# Mutating a nanobody against an ArsR-type helix-turn-helix protein

The site on this bacterial HTH arsR-type domain-containing protein posed a problem of mixed chemistry. Its helices displayed acidic and polar side chains among aliphatic ones, so a binder had to cover nonpolar surface while leaving the neighbouring charges paired or solvated.

Target sequence: MGVTKSALFTAEQNQMAQFAKVLGHPARIAIIQYLLKSNTCINGDLVLELGLAQATISQHLRELKEIGIIQGTIEGASVSYCIHHGRWIEFKEIFSALFDQYEGPDANTCC

Starting nanobody: DVQLQASGGGSVQAGGSLRLSCVASQNDITFYAMGWYRQVPGSQRERVALIVQNMIFYAGSVEGRFTISRDNAKNSIYLQMNNLKPEDSAVYYCRAHSDREYWGQGTQVTVSS

Computed backbone of the complex, before any changes:
């Protein structure tokens, strides 16, 4: 299993890689899409909405919270999570800047 | 209701320098992203420089020549433009994103050869 040497890369490269890694799971994408569609904080049992085991959902929520995409609390059996507005904008801006650096090919570009 | 006021444009000869300023009308609003864009008539606006938290991004055409900076106490950003080239001539706009996207009115930069 490989280990990324973060000291070899810029802070921007490391942060983008962490965001991409957290987004690199269909269950976490599904959770994010559900939260975006709901347009409010969710107080409820995501098991019923996503059809995933509770332990699986809890692990994905922890990973999303650690990178800051969602914010929320766990109080006993109750959980409340929502998209972190500011962090979402930051991710959008960072990846948009990356994608915008691509200018496209000219007639003589390789491949 | 937030307003961004851009200033500092003008005319310079190639190789010269200018410093642009952009000040928000409110100090108590959090901007998650702030930056500078430019537009030549007939073209789309292009991102010149962007600040998100402590991360800074530049367009390749200006990297090494332009420096963006931010003063959080005044909720303002600046663009130091050095070694200006005629292709840097454009209207420069500041942009800030909080609850929504805000744009300044623009300031003209003209670089003569």
């Amino acid at each position: 299993m490989g280990v990324t040497k973060s000291a070899l890369f810029t802070a921007e490269q490391n942060q983008m890689a962490q965001f991409a890694k957290v987004l690199g799971h269909p269950a976490r994408i599904a959770i994010i899409q559900y939260l975006l569609k709901s347009n409010t904080c969710i107080n409820g049992d995501l098991v019923l909405e996503l059809g995933l085991a509770q332990a699986t959902i809890s692990q994905h929520l922890r990973e999303l919270k650690e990178i800051g995409i969602i914010q929320g609390t766990i109080e006993g059996a109750s959980v409340s999570y929502c998209i972190h507005h500011g962090r979402w904008i930051e991710f959008k801006e960072i990846f948009s800047a990356l994608f915008d650096q691509y200018e496209g090919p000219d007639a003589n570009t390789c491949c | 209701d937030v307003q961004l006021q851009a200033s500092g444009g003008g005319s310079v000869q190639a190789g010269g320098s200018l410093r642009l300023s952009c000040v928000a009308s409110q100090n108590d609003i959090t901007f998650y992203a702030m930056g500078w864009y430019r537009q030549v008539p007939g073209s789309q606006r292009e991102r010149v420089a962007l600040i998100v938290q402590n991360m800074i991004f530049y367009a390749g055409s200006v990297e090494g020549r332009f420096t963006i900076s931010r003063d959080n106490a005044k909720n303002s950003i600046y663009l130091q433009m050095n070694n200006l080239k005629p292709e840097d001539s454009a209207v420069y706009y500041c942009r800030a994103h909080s609850d929504r996207e805000y744009w300044g009115q623009g300031t003209q930069v003209t670089v003569s050869s």

All structures and outcomes below came from computational prediction, and none was measured at the bench. Residues are numbered sequentially along each chain, not by an antibody scheme. Each mutant was built on and compared with the reference, meaning the best design up to that point.

In the starting model, the nanobody's CDR1 and CDR3 lay near target H85, I89 and E93, while CDR2 reached across E90 and I94 to E12. Framework residue R47 paired with target D100.

1. H97D, in CDR3, was predicted to be severely damaging. The histidine had rested on target I89 and hydrogen-bonded to E93, whereas the mutant could not be placed with confidence. A carboxylate beside E93 would probably be repelled and would cover I89 poorly.

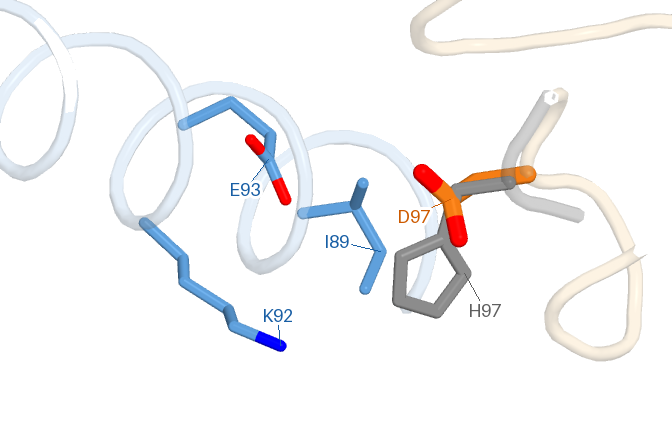
H97D beside target I89, K92 and E93, with the old side chain in gray, the new one in orange and target residues in blue. Only one of the repeated predictions is pictured each time, with dashes for its possible hydrogen bonds; a bond that most other predictions lack is treated as absent in the text.

2. With H97L, computed binding went down. Leucine lay against target I89 and E93 but could not supply the hydrogen bond to E93. That loss may have mattered in this background, and new contacts from binder R47 to target E93 and binder F57 to target M16 did not compensate. The starting design remained the reference.

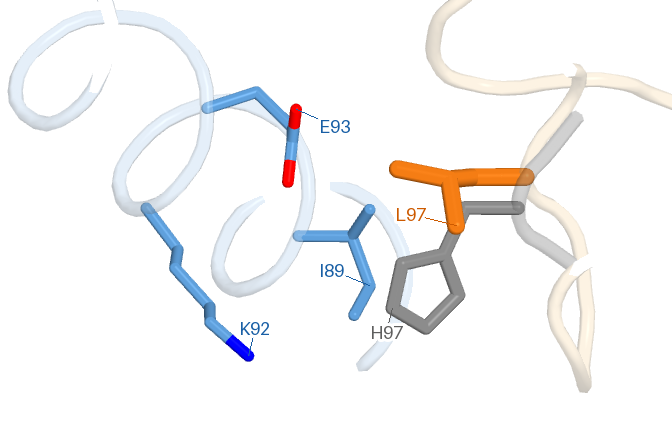
H97L with target I89, K92 and E93.

3. M55F, in CDR2, was predicted to be advantageous. Phenylalanine kept the methionine's contacts with target E12, Q15 and I94 and also reached M16, although binder F57 let go of E12. A broad, rigid ring plausibly filled the nonpolar space between M16 and I94 better. This mutant became the reference.

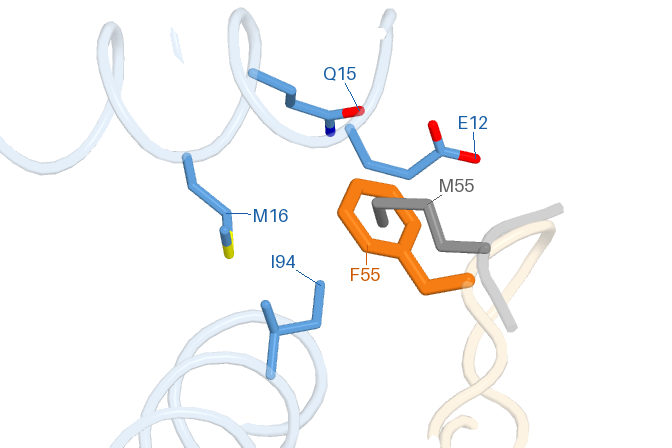
M55F among target E12, Q15, M16 and I94.

4. Y32N, in CDR1, was predicted to be harmful. Tyrosine had spanned target H85, G86, I89 and E90. The shorter asparagine gained a hydrogen bond to E90 but no longer reached H85, apparently a poor exchange in this reference.

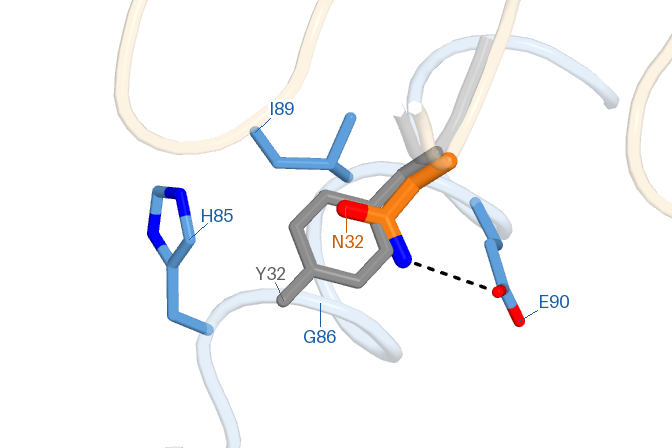
Y32N facing target H85, G86, I89 and E90.

5. Computed binding fell sharply when Y32D, F55N and R95H were combined, and no reliable binding mode emerged. The mutations put an acid near target E90, removed the ring from M16 and I94, and replaced the CDR3 arginine that had formed a salt bridge with E93. Any of these could have contributed.

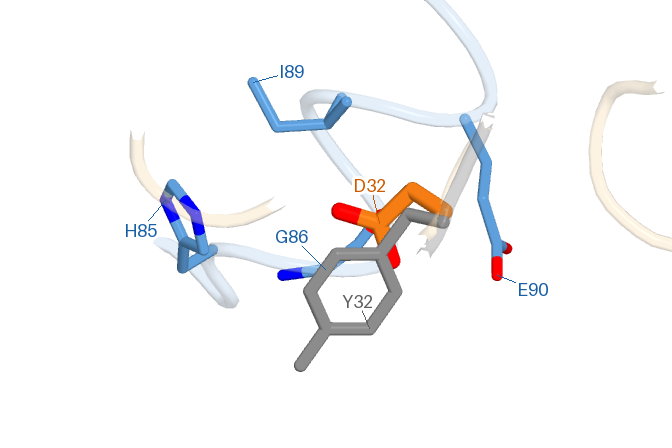
Y32D, laid onto the earlier design's pose, with target H85, G86, I89 and E90.

6. S98Q, in CDR3, lowered computed binding. Serine and glutamine both hydrogen-bonded to target H85 through the backbone, and the longer side chain added no contact. The contacts did not explain the decline.

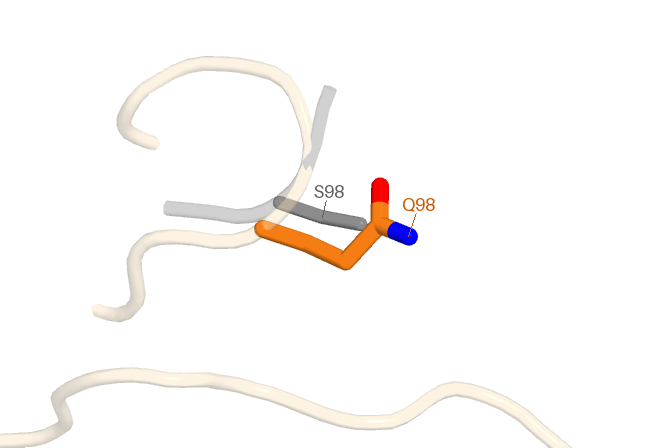
S98Q, with no target residue close enough to be drawn.

7. F57M, in CDR2, was predicted to be helpful. Phenylalanine had sat on target I94 and A97; methionine gave up I94, kept A97 and reached M16, L98 and Q101. Its flexible chain seemed to fit this recess better than a ring. Elsewhere, binder R47 paired with target E93, binder L50 met target A97, and binder Y58 made a backbone hydrogen bond to target Q101, while binder Q53 lost its packing against target E90. The mutation was carried forward.

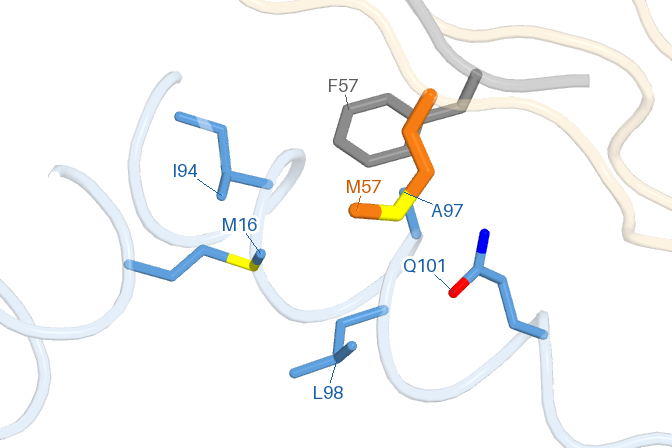
F57M with target M16, I94, A97, L98 and Q101.

8. Together, T30I, I56K and H97V raised computed binding. Binder position 30 had no lasting target contact before or after, and position 56 kept its backbone hydrogen bond to target E12. Valine covered target I89 as the histidine had, and by this stage the histidine no longer bonded to E93, so replacing it may have cost little. Lysine might also have suited the acidic surroundings. Binder R47 lost touch with target S96, and binder S98 lost its bond to target H85. The gain could not be assigned to one mutation, and all three entered the reference.

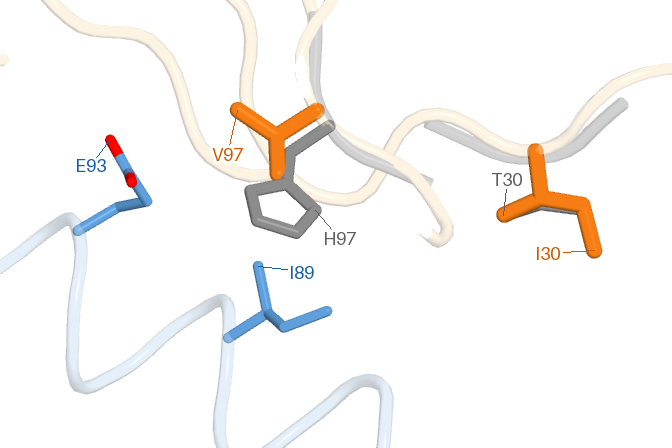
H97V and T30I, shown with target I89 and E93.

9. The CDR2 combination F55L, K56R and Y58G was predicted to be highly damaging. Leucine held target E12 and I94 but fell short of M16, and the backbone hydrogen bonds from positions 56 and 58 to target E12 and Q101 faded to marginal contact. Binder M57 traded target L98 for I94, and binder L50 left I94 and A97. The whole loop appeared less well seated, perhaps through lost bulk and the added flexibility of glycine.

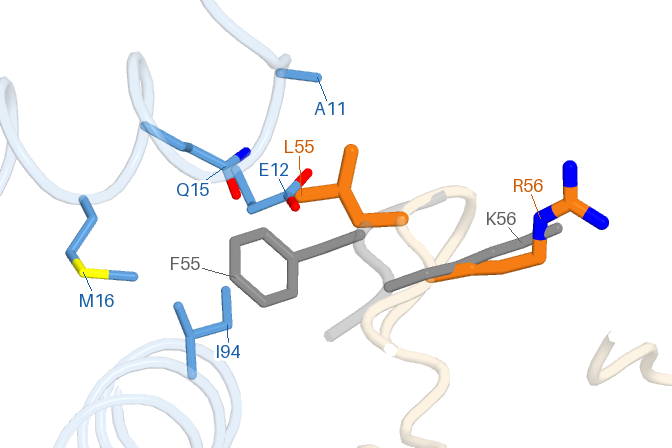
F55L and K56R near target A11, E12, Q15, M16 and I94.

10. F55Y sent computed binding steeply down. Tyrosine still touched target E12 and I94, but target M16 lost both this residue and binder M57, and binder L50 came away from I94. Recovery of the bond from binder S98 to target H85 did not offset this. The added hydroxyl was probably too bulky or too polar for the space.

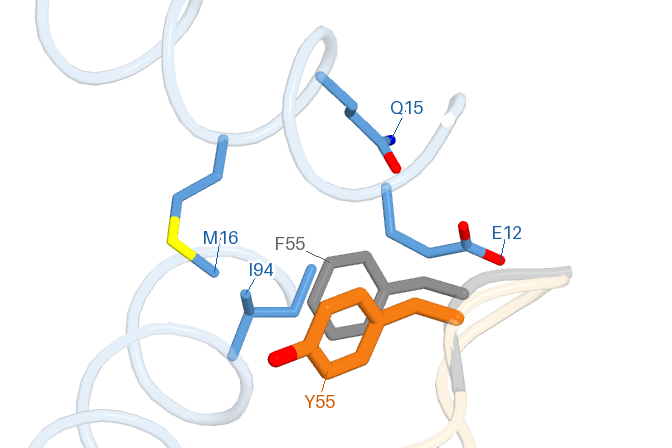
F55Y with target E12, Q15, M16 and I94.

11. F55H was predicted to be very harmful. Histidine left target M16 and I94 and lay against A11, E12 and Q15, hydrogen-bonding to Q15. Binder M57 took up target I94 and released Q101, and binder L50 lost I94. The polar ring seemed to prefer the site's polar rim, leaving the nonpolar patch poorly covered.

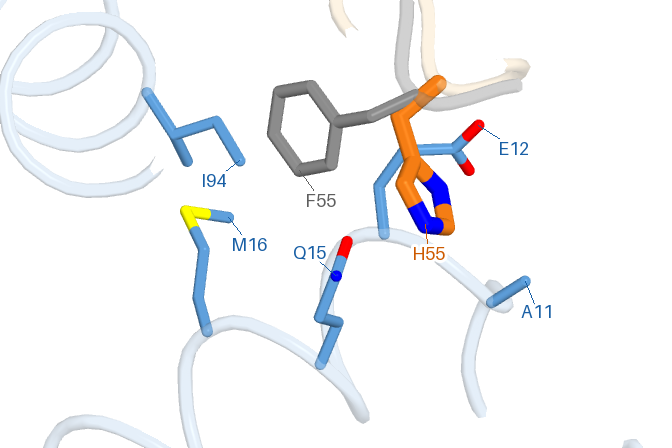
F55H with target A11, E12, Q15, M16 and I94.

12. For V52R, in CDR2, the predicted damage was large. Valine had fitted against target E90 and I94, but the arginine mutant yielded no dependable pose. Despite the nearby acids, there was probably too little room for a long, charged side chain, and target R87 may have added repulsion.

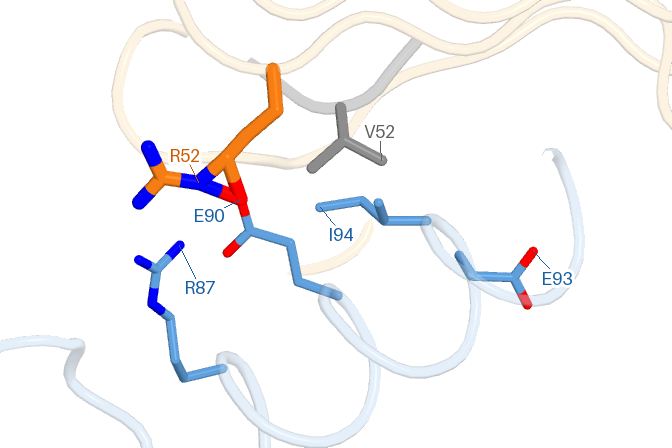
V52R near target R87, E90, E93 and I94.

13. M34Q, N54D and M57F together caused a large drop in computed binding. Binder position 34 stayed out of contact, while position 54 lost its faint touch on target E12, possibly through charge repulsion. Phenylalanine at 57 lay on target E12, I94 and A97, abandoning M16, L98 and Q101. Binder R47 lost its salt bridge to target E93, and binder L50 lost target I94 and A97, with only scattered gains elsewhere. This roughly undid mutant 7, though the other mutations may have shared the blame.

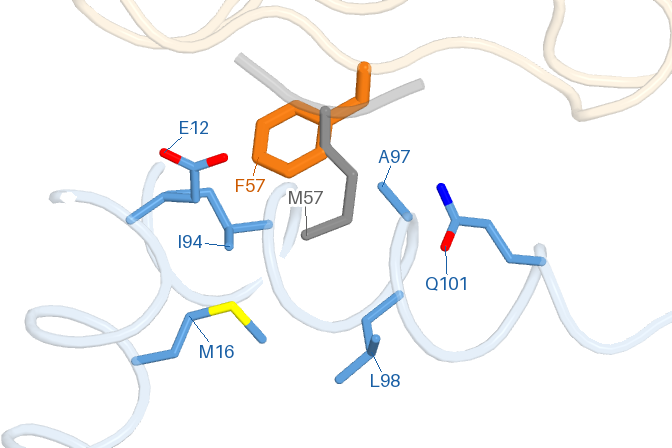
M57F with target E12, M16, I94, A97, L98 and Q101.

14. Y58F was predicted to be tolerated, with essentially no change. The hydrogen bond to target Q101 came from the backbone and survived, which suggested that the hydroxyl was dispensable. The reference kept its tyrosine.

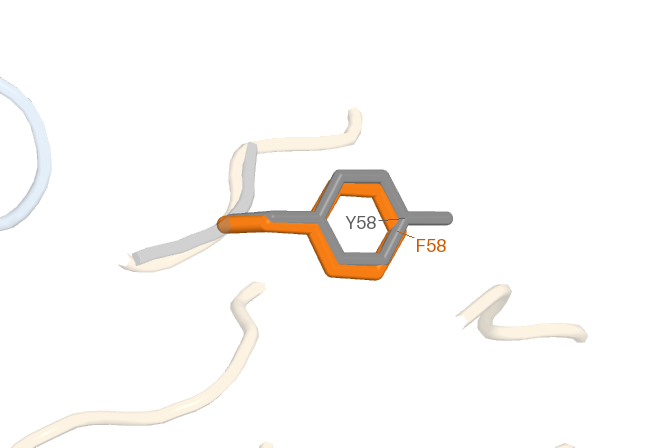
Y58F, with no target residue near enough to appear.

15. Y32N, Y58F and S98K left computed binding about level and were not adopted. Asparagine kept target G86 and I89 but lost H85, binder position 58 retained its backbone bond to target Q101, and lysine only grazed target H85 and I89, as serine had. Y32N alone had been harmful in mutant 4, so either the newer reference or the accompanying mutations seemed to absorb its cost.

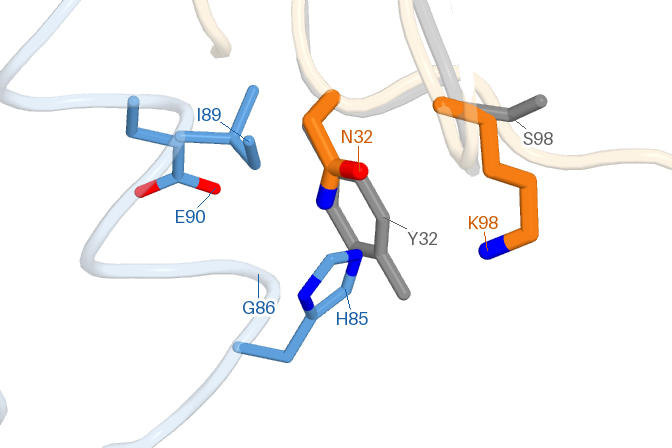
Y32N and S98K with target H85, G86, I89 and E90.

16. The combination of Y32S, R95Y and V97W was predicted to be strongly damaging. No trustworthy pose was found. Serine offered less surface to target H85, G86 and I89, tyrosine could not replace the salt bridge to E93, and tryptophan may have crowded I89. As in mutant 5, a collapse accompanied the loss of binder R95, but its role was not isolated.

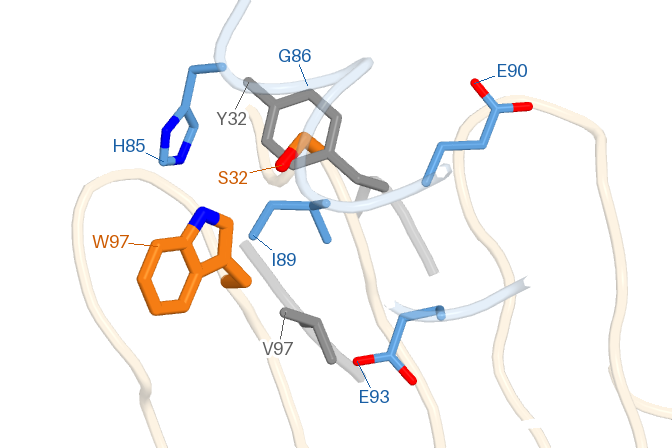
Y32S and V97W with target H85, G86, I89, E90 and E93.

17. Computed binding went far down with F55N. Much like histidine, asparagine left target M16 and I94, contacted A11 and E12, and hydrogen-bonded to Q15. Binder M57 shifted from target M16 to I94, and binder L50 lost target I94 and A97. Again a polar bond appeared to be no substitute for nonpolar packing.

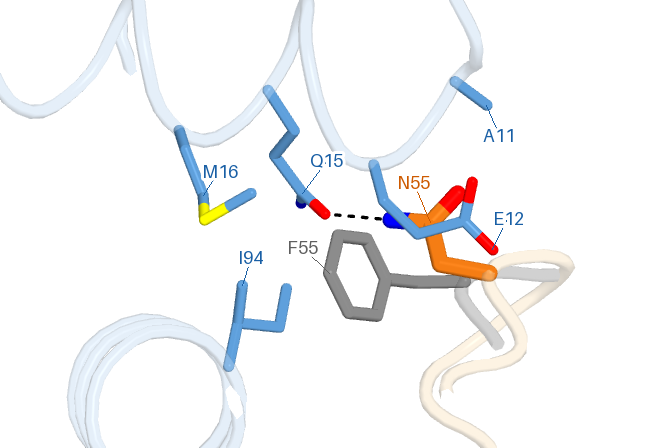
F55N with target A11, E12, Q15, M16 and I94.

18. I30T, M57F and V97R were jointly predicted to be harmful. Binder position 30 remained away from the target. Phenylalanine kept target A97, L98 and Q101 but missed M16, while arginine left target I89 for E93 and came close to the like charge of K92. Binder R47 lost its pairing with E93, and binder L50 lost target I94 and A97. Both poorer packing and repulsion were plausible causes.

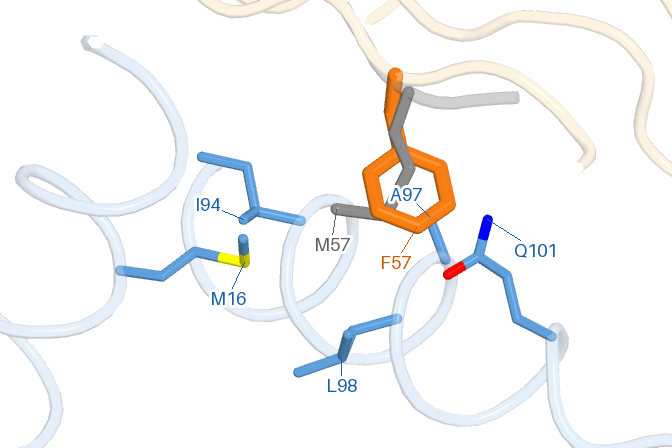
M57F facing target M16, I94, A97, L98 and Q101.

19. Y32Q was predicted to be harmless, but brought no gain. Glutamine kept target G86 and I89 and exchanged H85 for E90, suggesting that this reference did not need an aromatic ring there. It was not carried forward.

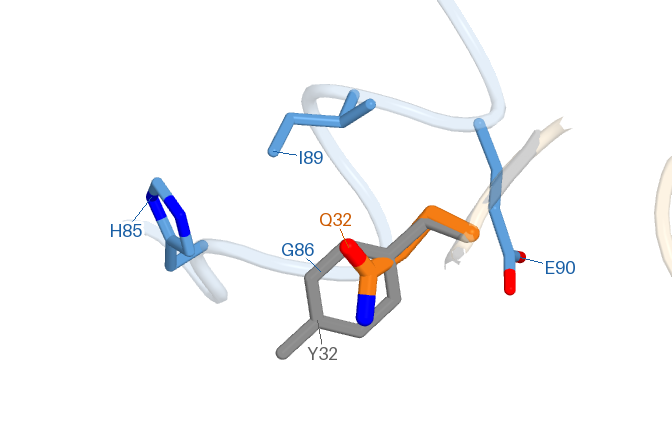
Y32Q with target H85, G86, I89 and E90.

The best design overall was mutant 8, which carried T30I, M55F, I56K, F57M and H97V. Its predicted binding was far better than that of the starting nanobody, although the modelled interface was only moderately confident.

Final nanobody: DVQLQASGGGSVQAGGSLRLSCVASQNDIIFYAMGWYRQVPGSQRERVALIVQNFKMYAGSVEGRFTISRDNAKNSIYLQMNNLKPEDSAVYYCRAVSDREYWGQGTQVTVSS

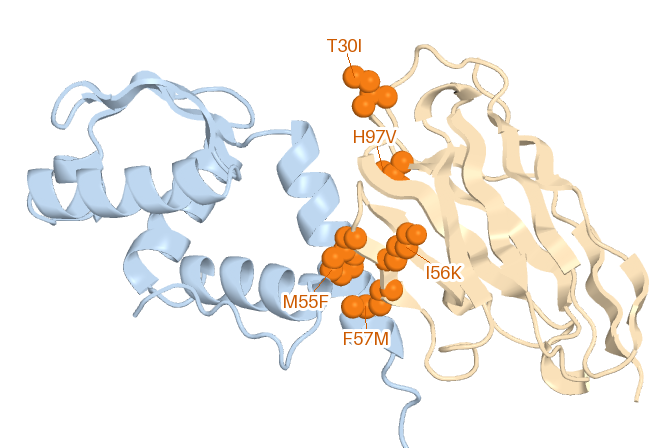
The final complex, with the target in pale blue, the binder in pale orange and side chains that differ from the start as orange spheres.

The predictions favored a binder that covered the target's nonpolar patch at M16, I94, A97 and L98 with CDR2. Binder position 55 did best with phenylalanine, which reached both M16 and I94; methionine was weaker, and tyrosine, histidine and asparagine were much worse. Position 57 favored flexible methionine over phenylalanine. Compact V52 and neighbouring L50 completed the packing, and arginine at 52 was strongly disfavored.

Around this core, the best model paired binder R95 with target E93, and binder R47 with E93 and D100, although neither arginine was tested alone. Binder Q53 hydrogen-bonded to target E90, and the backbone at binder positions 56 and 58 held target E12 and Q101. Valine at binder position 97 covered target I89 in the best design, but leucine had done worse than histidine earlier, so nonpolar character alone was no guarantee. Position 58 accepted phenylalanine, and position 32 accepted glutamine in the final background.

The predictions argued against placing an acid beside target E93 or trading packing on M16 and I94 for a hydrogen bond to Q15. More tentatively, they also disfavored a positive charge near target K92 and the removal of binder R95.